# Fitting a helical minibinder to a molybdopterin-guanine dinucleotide biosynthesis protein

The surface in question belongs to probable molybdopterin-guanine dinucleotide biosynthesis protein A from Eubacteriales. It is a strand edge flanked by helices and loops, where acidic side chains surround nonpolar patches. An 83-residue, arginine-rich minibinder covers it with two helices. All structures and binding effects here are computed rather than measured.

Target: MACKKKLSAVILASGHSQRFGENKLLYPIDGIAMIEHLFSIMPTDLFKKVIVVSIYEEILALSEKYGYLSAYNDDNTGDIAKTIALGIDMASDSEDGCMFFTSDQPWLTTATIRRLAGQFYNKPEKIHIPICQGESGNPVIFPRRFFAELRTLPPHHSGKYLVKKYPEAISYLAVTNSQELKDVDTKEDLPPTSI

Starting binder, the initial lead: EDRYVRRLYRIYQRYRRRLRRIGARGDSRAAQRRRVAFWLRIAYRIYEHFMEDGDLTPRQRRRIRRYYLRFLRYARRRLRALQ

Structure prediction before any mutation:
């Protein structure tokens, strides 16, 4: 019988919101915080753990409301490598892989997450990346064999460092709706309902 | 392995450092007590996950419990200081 809980989810929520003017992850979109769009659609049956890594107590409190594990990141420099390493440390010992999410993609769907996980189980040795019209995005699945390298990424380098290092290890998932991979960086990235 | 137990130790060291800084924001004592209670709840949830996850030896279980109890004692001292 295949065990469907051999993945953990790591939600990276330590980023600074410099160009947004406030903590964008708490900014309401359709009445709930931006990060809650992801929290509400997580297919938790796929994951042994859902781990939210943040420097922000407000985000950690919100993740508790959804029943997720909160991993406090004490690094205020915004170093994505440290955020990733902490997430791996929380996830680690029996997982076949980790799916990494950014917290600023409010239009990602449950169906895409399930398709990416399904592709991982068919090719568990590969890195799985969604792509739409030549643009790759998040979430990304790294198999367990990359965990040691994910813990030791160079400062300020994301998992893209490993993607560049191991191009032969990549399996892409085609996504037809580019909005799913869109992140929110400024308020102009939001729907124009308030113009 | 000892690596698994050491991850919990490092997590609790981070949480302990956070508890030391409660009050630097000028919050009321009641708000500070609620924040300590929040961190206690999170620390317990992590303890549960480590105890339920993987194949643990009796020695590993004792070490995980010891680290949790050390954190709990520290957090209780913080709560008493905020009465």
């Amino acid at each position: 019988m295949a065990c469907k809980k051999k993945l953990s989810a790591v939600i990276l929520a330590s980023g600074h919101s410099q160009r947004f003017g406030e903590n964008k992850l708490l900014y309401p979109i359709d009445g709930i915080a931006m990060i809650e769009h992801l929290f509400s659609i997580m297919p938790t049956d796929l994951f042994k753990k859902v781990i939210v890594v943040s420097i922000y107590e407000e985000i950690l409190a919100l993740s508790e409301k959804y029943g997720y594990l909160s991993a406090y990141n004490d690094d205020n420099t915004g170093d994505i490598a440290k955020t990733i390493a902490l997430g791996i440390d929380m996830a680690s010992d029996s997982e076949d892989g980790c799916m990494f999410f950014t917290s600023d993609q409010p239009w990602l769907t449950t169906a895409t997450i399930r398709r990416l996980a399904g592709q991982f189980y068919n090719k568990p040795e590969k890195i799985h990346i969604p792509i739409c019209q030549g643009e790759s995005g998040n979430p990304v699945i790294f198999p367990r064999r990359f965990f040691a390298e994910l813990r030791t990424l160079p400062p300020h380098h994301s998992g893209k460092y490993l993607v560049k290092k191991y191009p032969e290890a990549i399996s892409y998932l085609a996504v037809t709706n580019s909005q799913e991979l869109k992140d929110v960086d400024t308020k102009e990235d939001l729907p124009p309902t308030s113009i | 392995e000892d690596r698994y137990v050491r991850r919990l130790y490092r997590i609790y060291q981070r949480y302990r450092r956070r508890l030391r800084r409660i009050g630097a924001r000028g919050d009321s004592r009641a708000a500070q007590r609620r924040r300590v209670a929040f961190w206690l709840r999170i620390a317990y949830r992590i303890y549960e996950h480590f105890m339920e996850d993987g194949d643990l030896t009796p020695r590993q279980r004792r070490r995980i419990r010891r680290y949790y109890l050390r954190f709990l004692r520290y957090a209780r001292r913080r709560l008493r200081a905020l009465q």

Every substitution is made in the binder, on the current lead.

## Helix 2 and the Glu64 region

Binder Phe38 rests on target Leu60, Ala61 and Glu64, and Arg41 forms a salt bridge with that glutamate. Is Phe38→Leu + Arg41→Tyr a predicted upgrade or downgrade? A downgrade. No reliable pose emerges, so the loss of the ring cannot be separated from the loss of the charge.

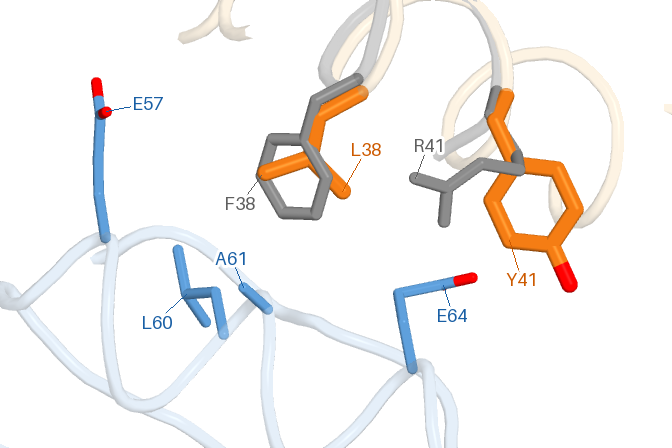
Phe38→Leu + Arg41→Tyr overlaid on the lead's pose by target Glu57, Leu60, Ala61 and Glu64, with old side chains gray, new ones orange and target residues blue. In every panel, a dashed line is a polar contact in that particular model; the discussion ignores those that don't recur across predictions.

Binder Ile46 lies against target Met90. Does Phe38→Glu + Ile46→Leu hurt predicted binding? Yes, it does. The mutant's placement is uncertain, but a carboxylate probably sits badly between target Glu57 and Glu64.

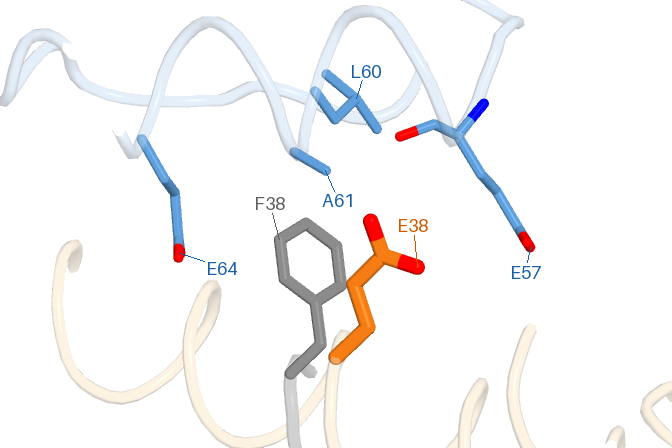
Phe38→Glu near target Glu57, Leu60, Ala61 and Glu64.

Binder Arg3 lies near the like-charged target Arg151, while Arg45 engages target Glu64 and the Gly67 backbone. Is Arg3→Tyr + Arg45→Tyr a poorer binder than the current lead? No, it is predicted to be equivalent, and the lead stays. The pose changes, with Tyr45 on target Leu62 and Lys65 and Tyr3 making no lasting contact, so the tie says little about the original arrangement.

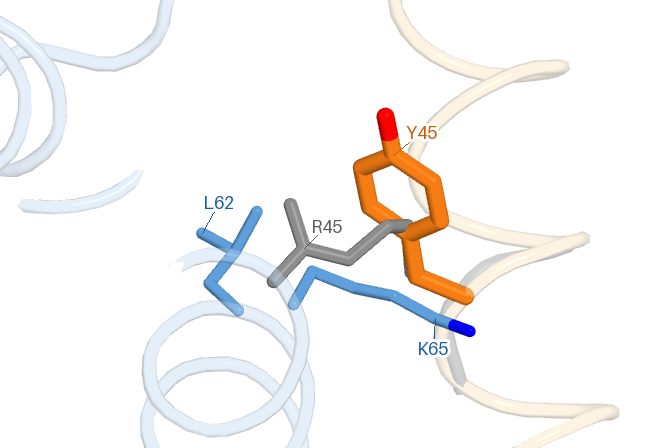
Arg45→Tyr by target Leu62 and Lys65, with the old binder overlaid on the new pose.

## The aspartates and the Tyr72 patch

Binder Tyr4 leans on target Asp93, and Arg14 pairs with target Asp74. Is Tyr4→His + Arg14→Ile an upgrade or a downgrade? A large predicted upgrade, and the mutant becomes the current lead. His4 adds a hydrogen bond to Asp93, while Ile14 trades the salt bridge for packing against target Tyr72 as well as Asp74. Binder Arg7 also gains a salt bridge to target Asp89 as Arg10 loses one. Either substitution could be responsible.

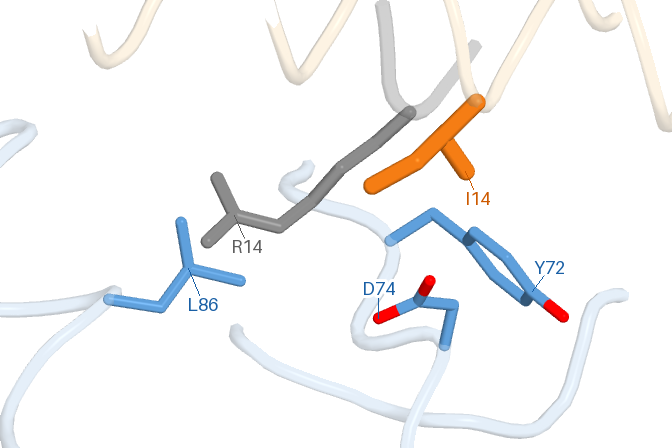
Arg14→Ile with target Tyr72, Asp74 and Leu86.

Binder Trp39 covers target Glu57 and Tyr72, whereas Arg20 has no regular partner. Does Arg20→Glu + Trp39→Phe hurt? Yes, modelled binding falls sharply. Phe39 touches the same residues and Glu20 stays free. The smaller ring may fill the site less well, though the added negative charge could also matter.

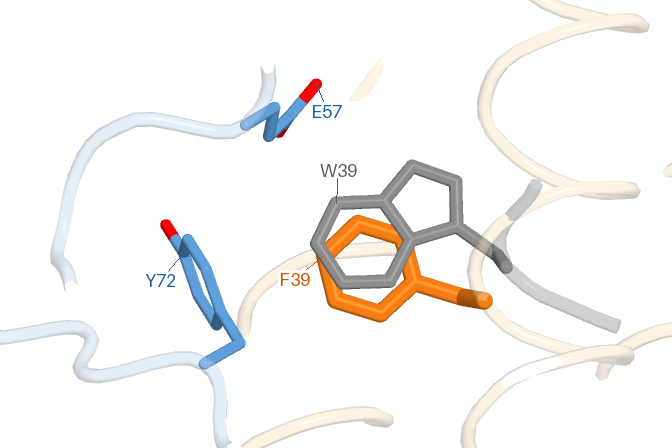
Trp39→Phe against target Glu57 and Tyr72.

Binder His4 hydrogen-bonds to target Asp93, and Phe38 now spans target Glu57, Leu60 and Ala61. Is His4→Lys + Phe38→Asn a poorer binder than the lead? Yes, far poorer by prediction. With no dependable pose, one can only suspect that a small amide covers the nonpolar patch badly.

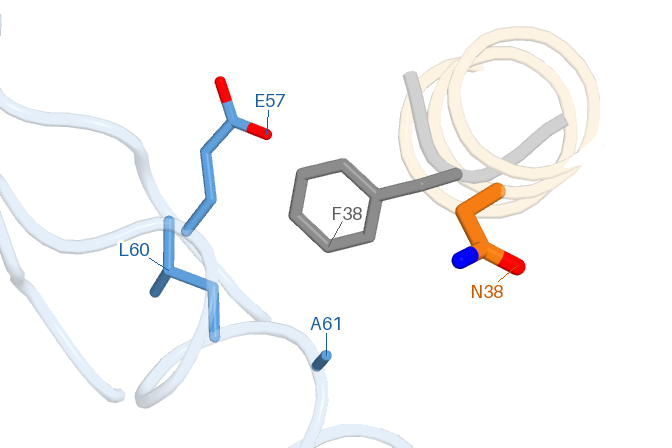
Phe38→Asn overlaid on the lead's pose by target Glu57, Leu60 and Ala61.

Binder Arg7 lies along target Leu86 and pairs with Asp89, while Trp39 sits on target Glu57 and Tyr72. Is Arg7→Glu + Trp39→Asn an upgrade or a downgrade? A steep predicted downgrade. The model cannot place this mutant with confidence. Charge repulsion and the missing indole are both plausible causes.

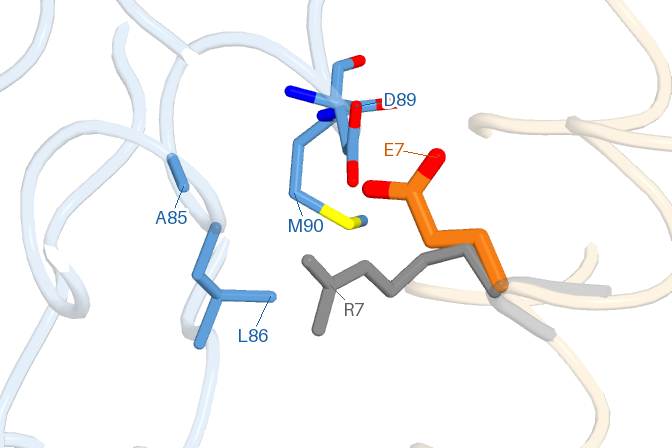
Arg7→Glu overlaid on the lead's pose by target Ala85, Leu86, Asp89 and Met90.

Binder Ile14 touches target Tyr72 and Asp74, and Arg41 pairs with target Glu64. Does Ile14→Met + Arg41→Gln hurt computed binding? Yes, badly. Met14 loses Tyr72, and Gln41 offers Glu64 only a neutral hydrogen bond. Branched packing and charge pairing may both count here.

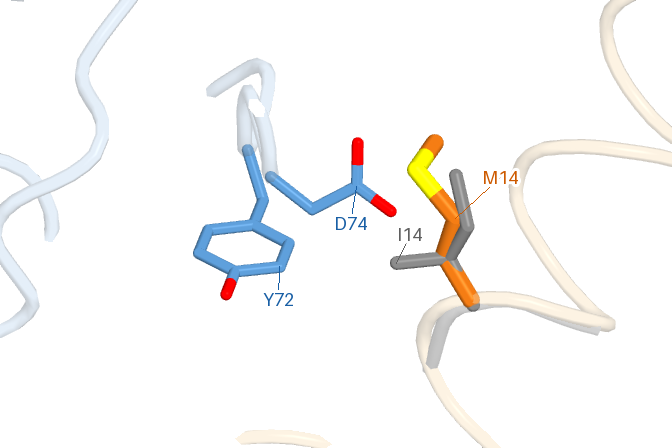
Ile14→Met beside target Tyr72 and Asp74.

Binder Arg18 pairs with target Glu57 and hydrogen-bonds to Tyr72, while Asp53, in a loop, hydrogen-bonds to target Ser92. Is Arg18→Leu + Asp53→Glu a poorer binder? Yes, it is predicted to be much poorer. Leu18 keeps only packing on Tyr72, and Glu53 turns to target Lys48. Binder Tyr15 also loses its bond to the Tyr72 backbone. The new salt bridge apparently cannot offset these lost polar contacts.

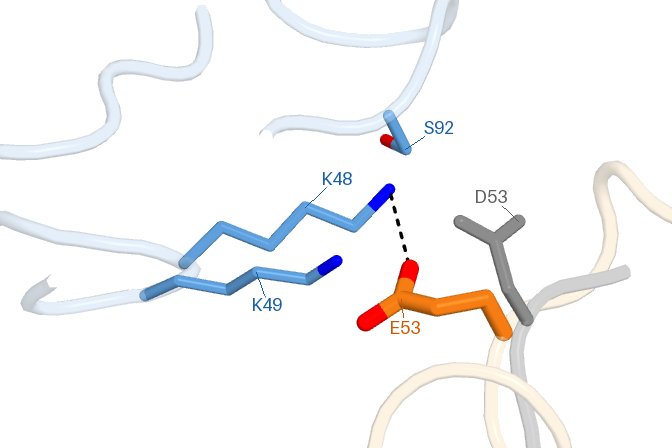
Asp53→Glu with target Lys48, Lys49 and Ser92.

Binder Phe50 rests on target Met90, and Trp39 on target Glu57 and Tyr72. Is Trp39→Arg + Phe50→Val an upgrade or a downgrade? A large downgrade in the model. No trustworthy pose is found, perhaps because two aromatic supports go at once.

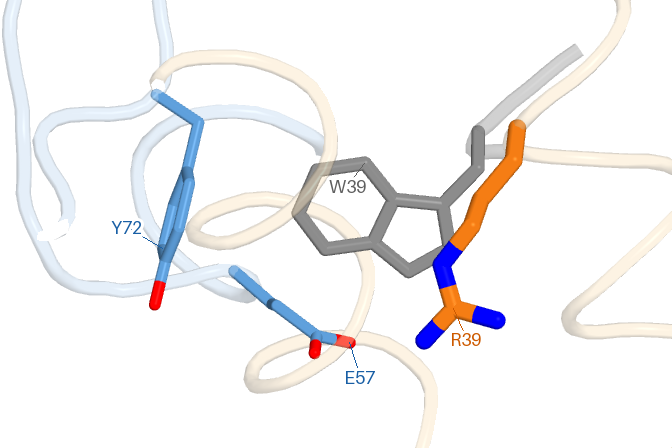
Trp39→Arg overlaid on the lead's pose by target Glu57 and Tyr72.

Binder Arg35 forms a salt bridge with target Glu57, which Trp39 also touches. Does Arg35→Lys + Trp39→Ile hurt? Yes, predicted binding drops steeply. Lys35 touches Glu57 without pairing, and Ile39 makes no consistent contact. Every replacement of Trp39 has fared badly, which suggests that the broad indole matters, although none was made alone.

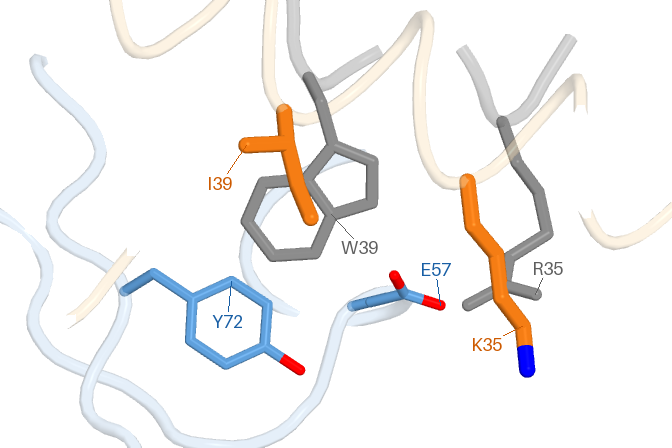
Arg35→Lys + Trp39→Ile near target Glu57 and Tyr72.

## The strand edge and its flanks

Binder His49 rests on target Lys49 and Leu69, and Phe38 on target Glu57, Leu60 and Ala61. Is Phe38→Met + His49→Phe a poorer binder than the lead? Yes, far poorer as modelled. Met38 keeps the same neighbours and Phe49 adds target Lys48, while binder Arg45 loses its bond to the target's Gly67 backbone. These modest shifts hardly explain so large a fall.

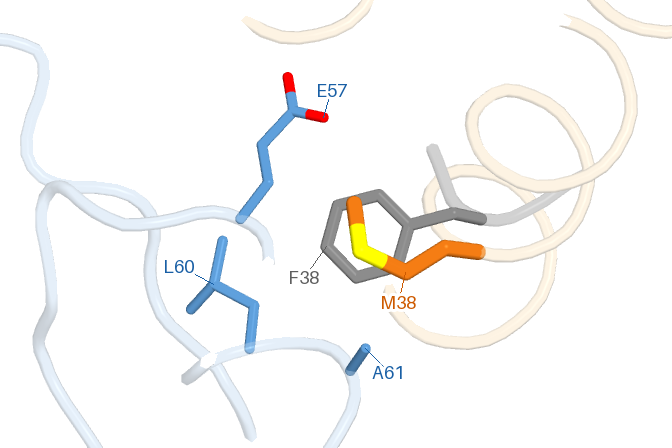
Phe38→Met against target Glu57, Leu60 and Ala61.

Binder Ile46 and Phe50 share target Met90. Is Ile46→Leu + Phe50→Trp an upgrade or a downgrade? A predicted downgrade. Both new side chains still reach Met90, but the binder's Arg41 salt bridge and Tyr15 hydrogen bond disappear. The altered shapes may nudge the helices out of position.

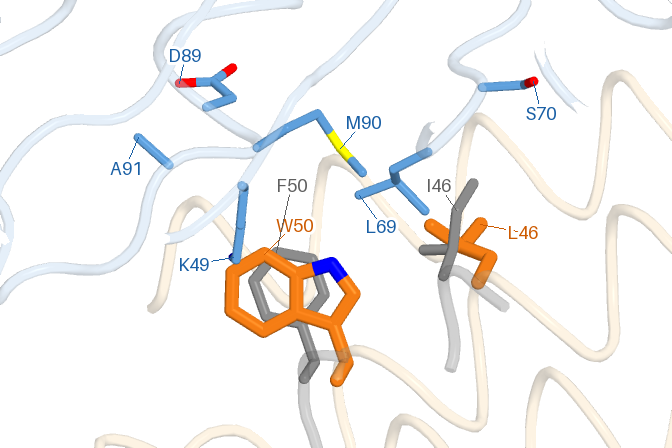
Ile46→Leu + Phe50→Trp with target Leu69, Ser70 and Met90.

Binder Arg7 pairs with target Asp89, while Arg45 pairs with target Glu64 and bonds to the backbone of Gly67 and Tyr68. Does Arg7→Glu + Arg45→Gln hurt computed binding? Yes, severely. Glu7 now faces Asp89 with the same charge, and Gln45 only grazes the target. Two attractions vanish and a repulsion appears, which probably accounts for the fall.

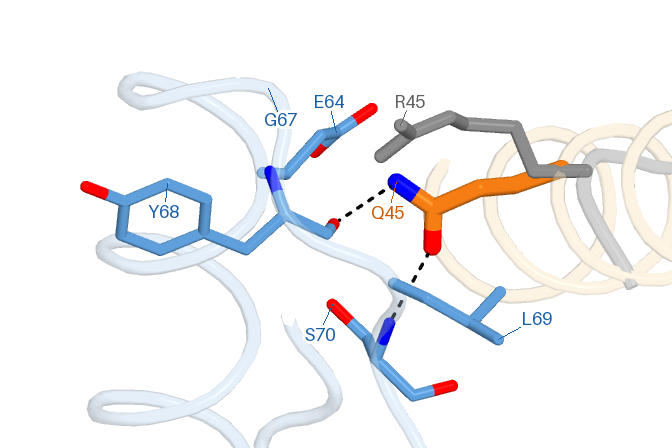
Arg45→Gln near target Glu64, Gly67, Tyr68, Leu69 and Ser70.

Binder Arg18 engages target Glu57 and Tyr72, and His49 lies on target Lys49 and Leu69. Is Arg18→Gln + His49→Ser a poorer binder? No, it is predicted to be better, and it becomes the current lead. Gln18 keeps only packing on Tyr72, so the salt bridge from this position appears dispensable. Ser49 still touches Leu69 and gains a hydrogen bond to Lys49. A small hydroxyl may suit that lysine, but neither substitution is tested alone.

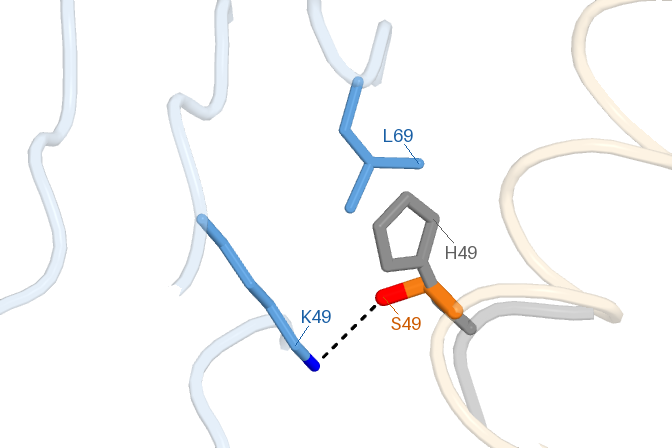
His49→Ser with target Lys49 and Leu69.

Binder Phe38 still covers target Glu57, Leu60 and Ala61, while Met51 has no steady partner. Is Phe38→Arg + Met51→Ala an upgrade or a downgrade? A predicted downgrade. Ala51 stays clear of the target. Arg38 pairs with Glu57 and touches Ala61 but leaves Leu60, suggesting that a salt bridge does not replace the ring's packing.

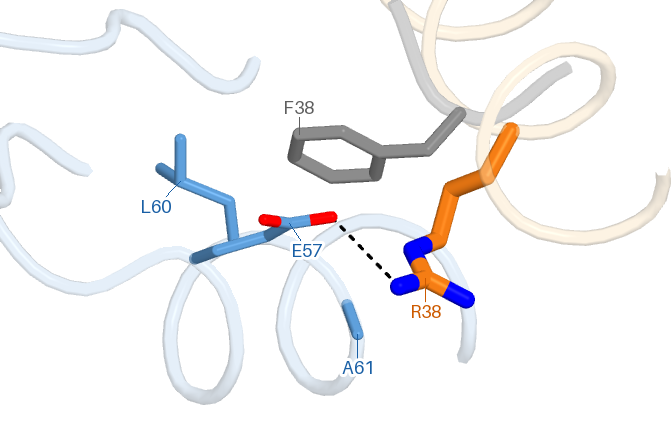
Phe38→Arg by target Glu57, Leu60 and Ala61.

Binder Ile46 still lies on target Met90. Does Phe38→Arg + Ile46→Asn hurt? Yes, modelled binding is far weaker. Arg38 touches only target Ala61, and binder Arg45 loses its salt bridge. Asn46 keeps Met90 and bonds to the target's Ser70 backbone, yet the fall exceeds that of the other Arg38 mutant, hinting that position 46 prefers a nonpolar side chain.

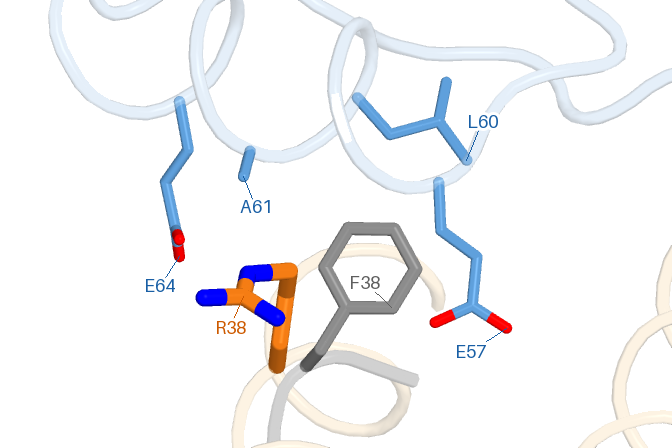
Phe38→Arg with target Glu57, Leu60, Ala61 and Glu64.

## The interface as a whole

The best design carries Tyr4→His + Arg14→Ile + Arg18→Gln + His49→Ser. It has a confidently modelled interface and is predicted to bind far better than the starting binder.

Its sequence: EDRHVRRLYRIYQIYRRQLRRIGARGDSRAAQRRRVAFWLRIAYRIYESFMEDGDLTPRQRRRIRRYYLRFLRYARRRLRALQ

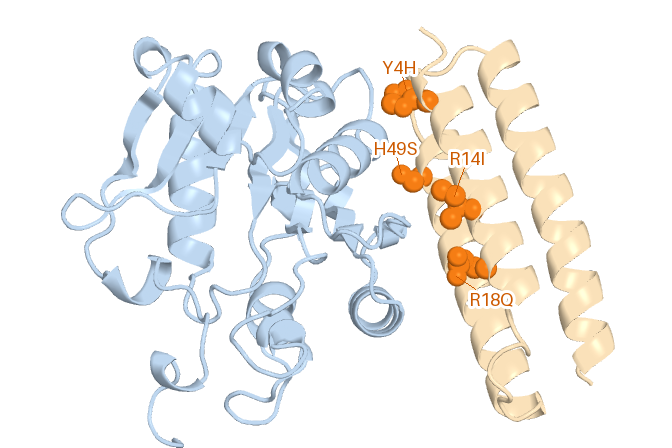
The final complex, with the target pale blue, the binder pale orange and the substituted side chains as orange spheres.

Because substitutions came in pairs, the preferences at single positions are inferences. The predictions favor a nonpolar core in the binder: Phe38 over target Leu60 and Ala61, Trp39 and Ile14 against target Tyr72, and Ile46 and Phe50 on target Met90. Around it, they favor arginines at binder positions 7, 35, 41 and 45, facing target Asp89, Glu57 and Glu64. Neutral polar residues suit the edges, with His4 at target Asp93, Gln18 at Tyr72 and Ser49 at Lys49.

They argue against placing acids opposite the target's acids, replacing Phe38 or Trp39 even with other hydrophobic residues, and giving up core packing for an extra polar bond.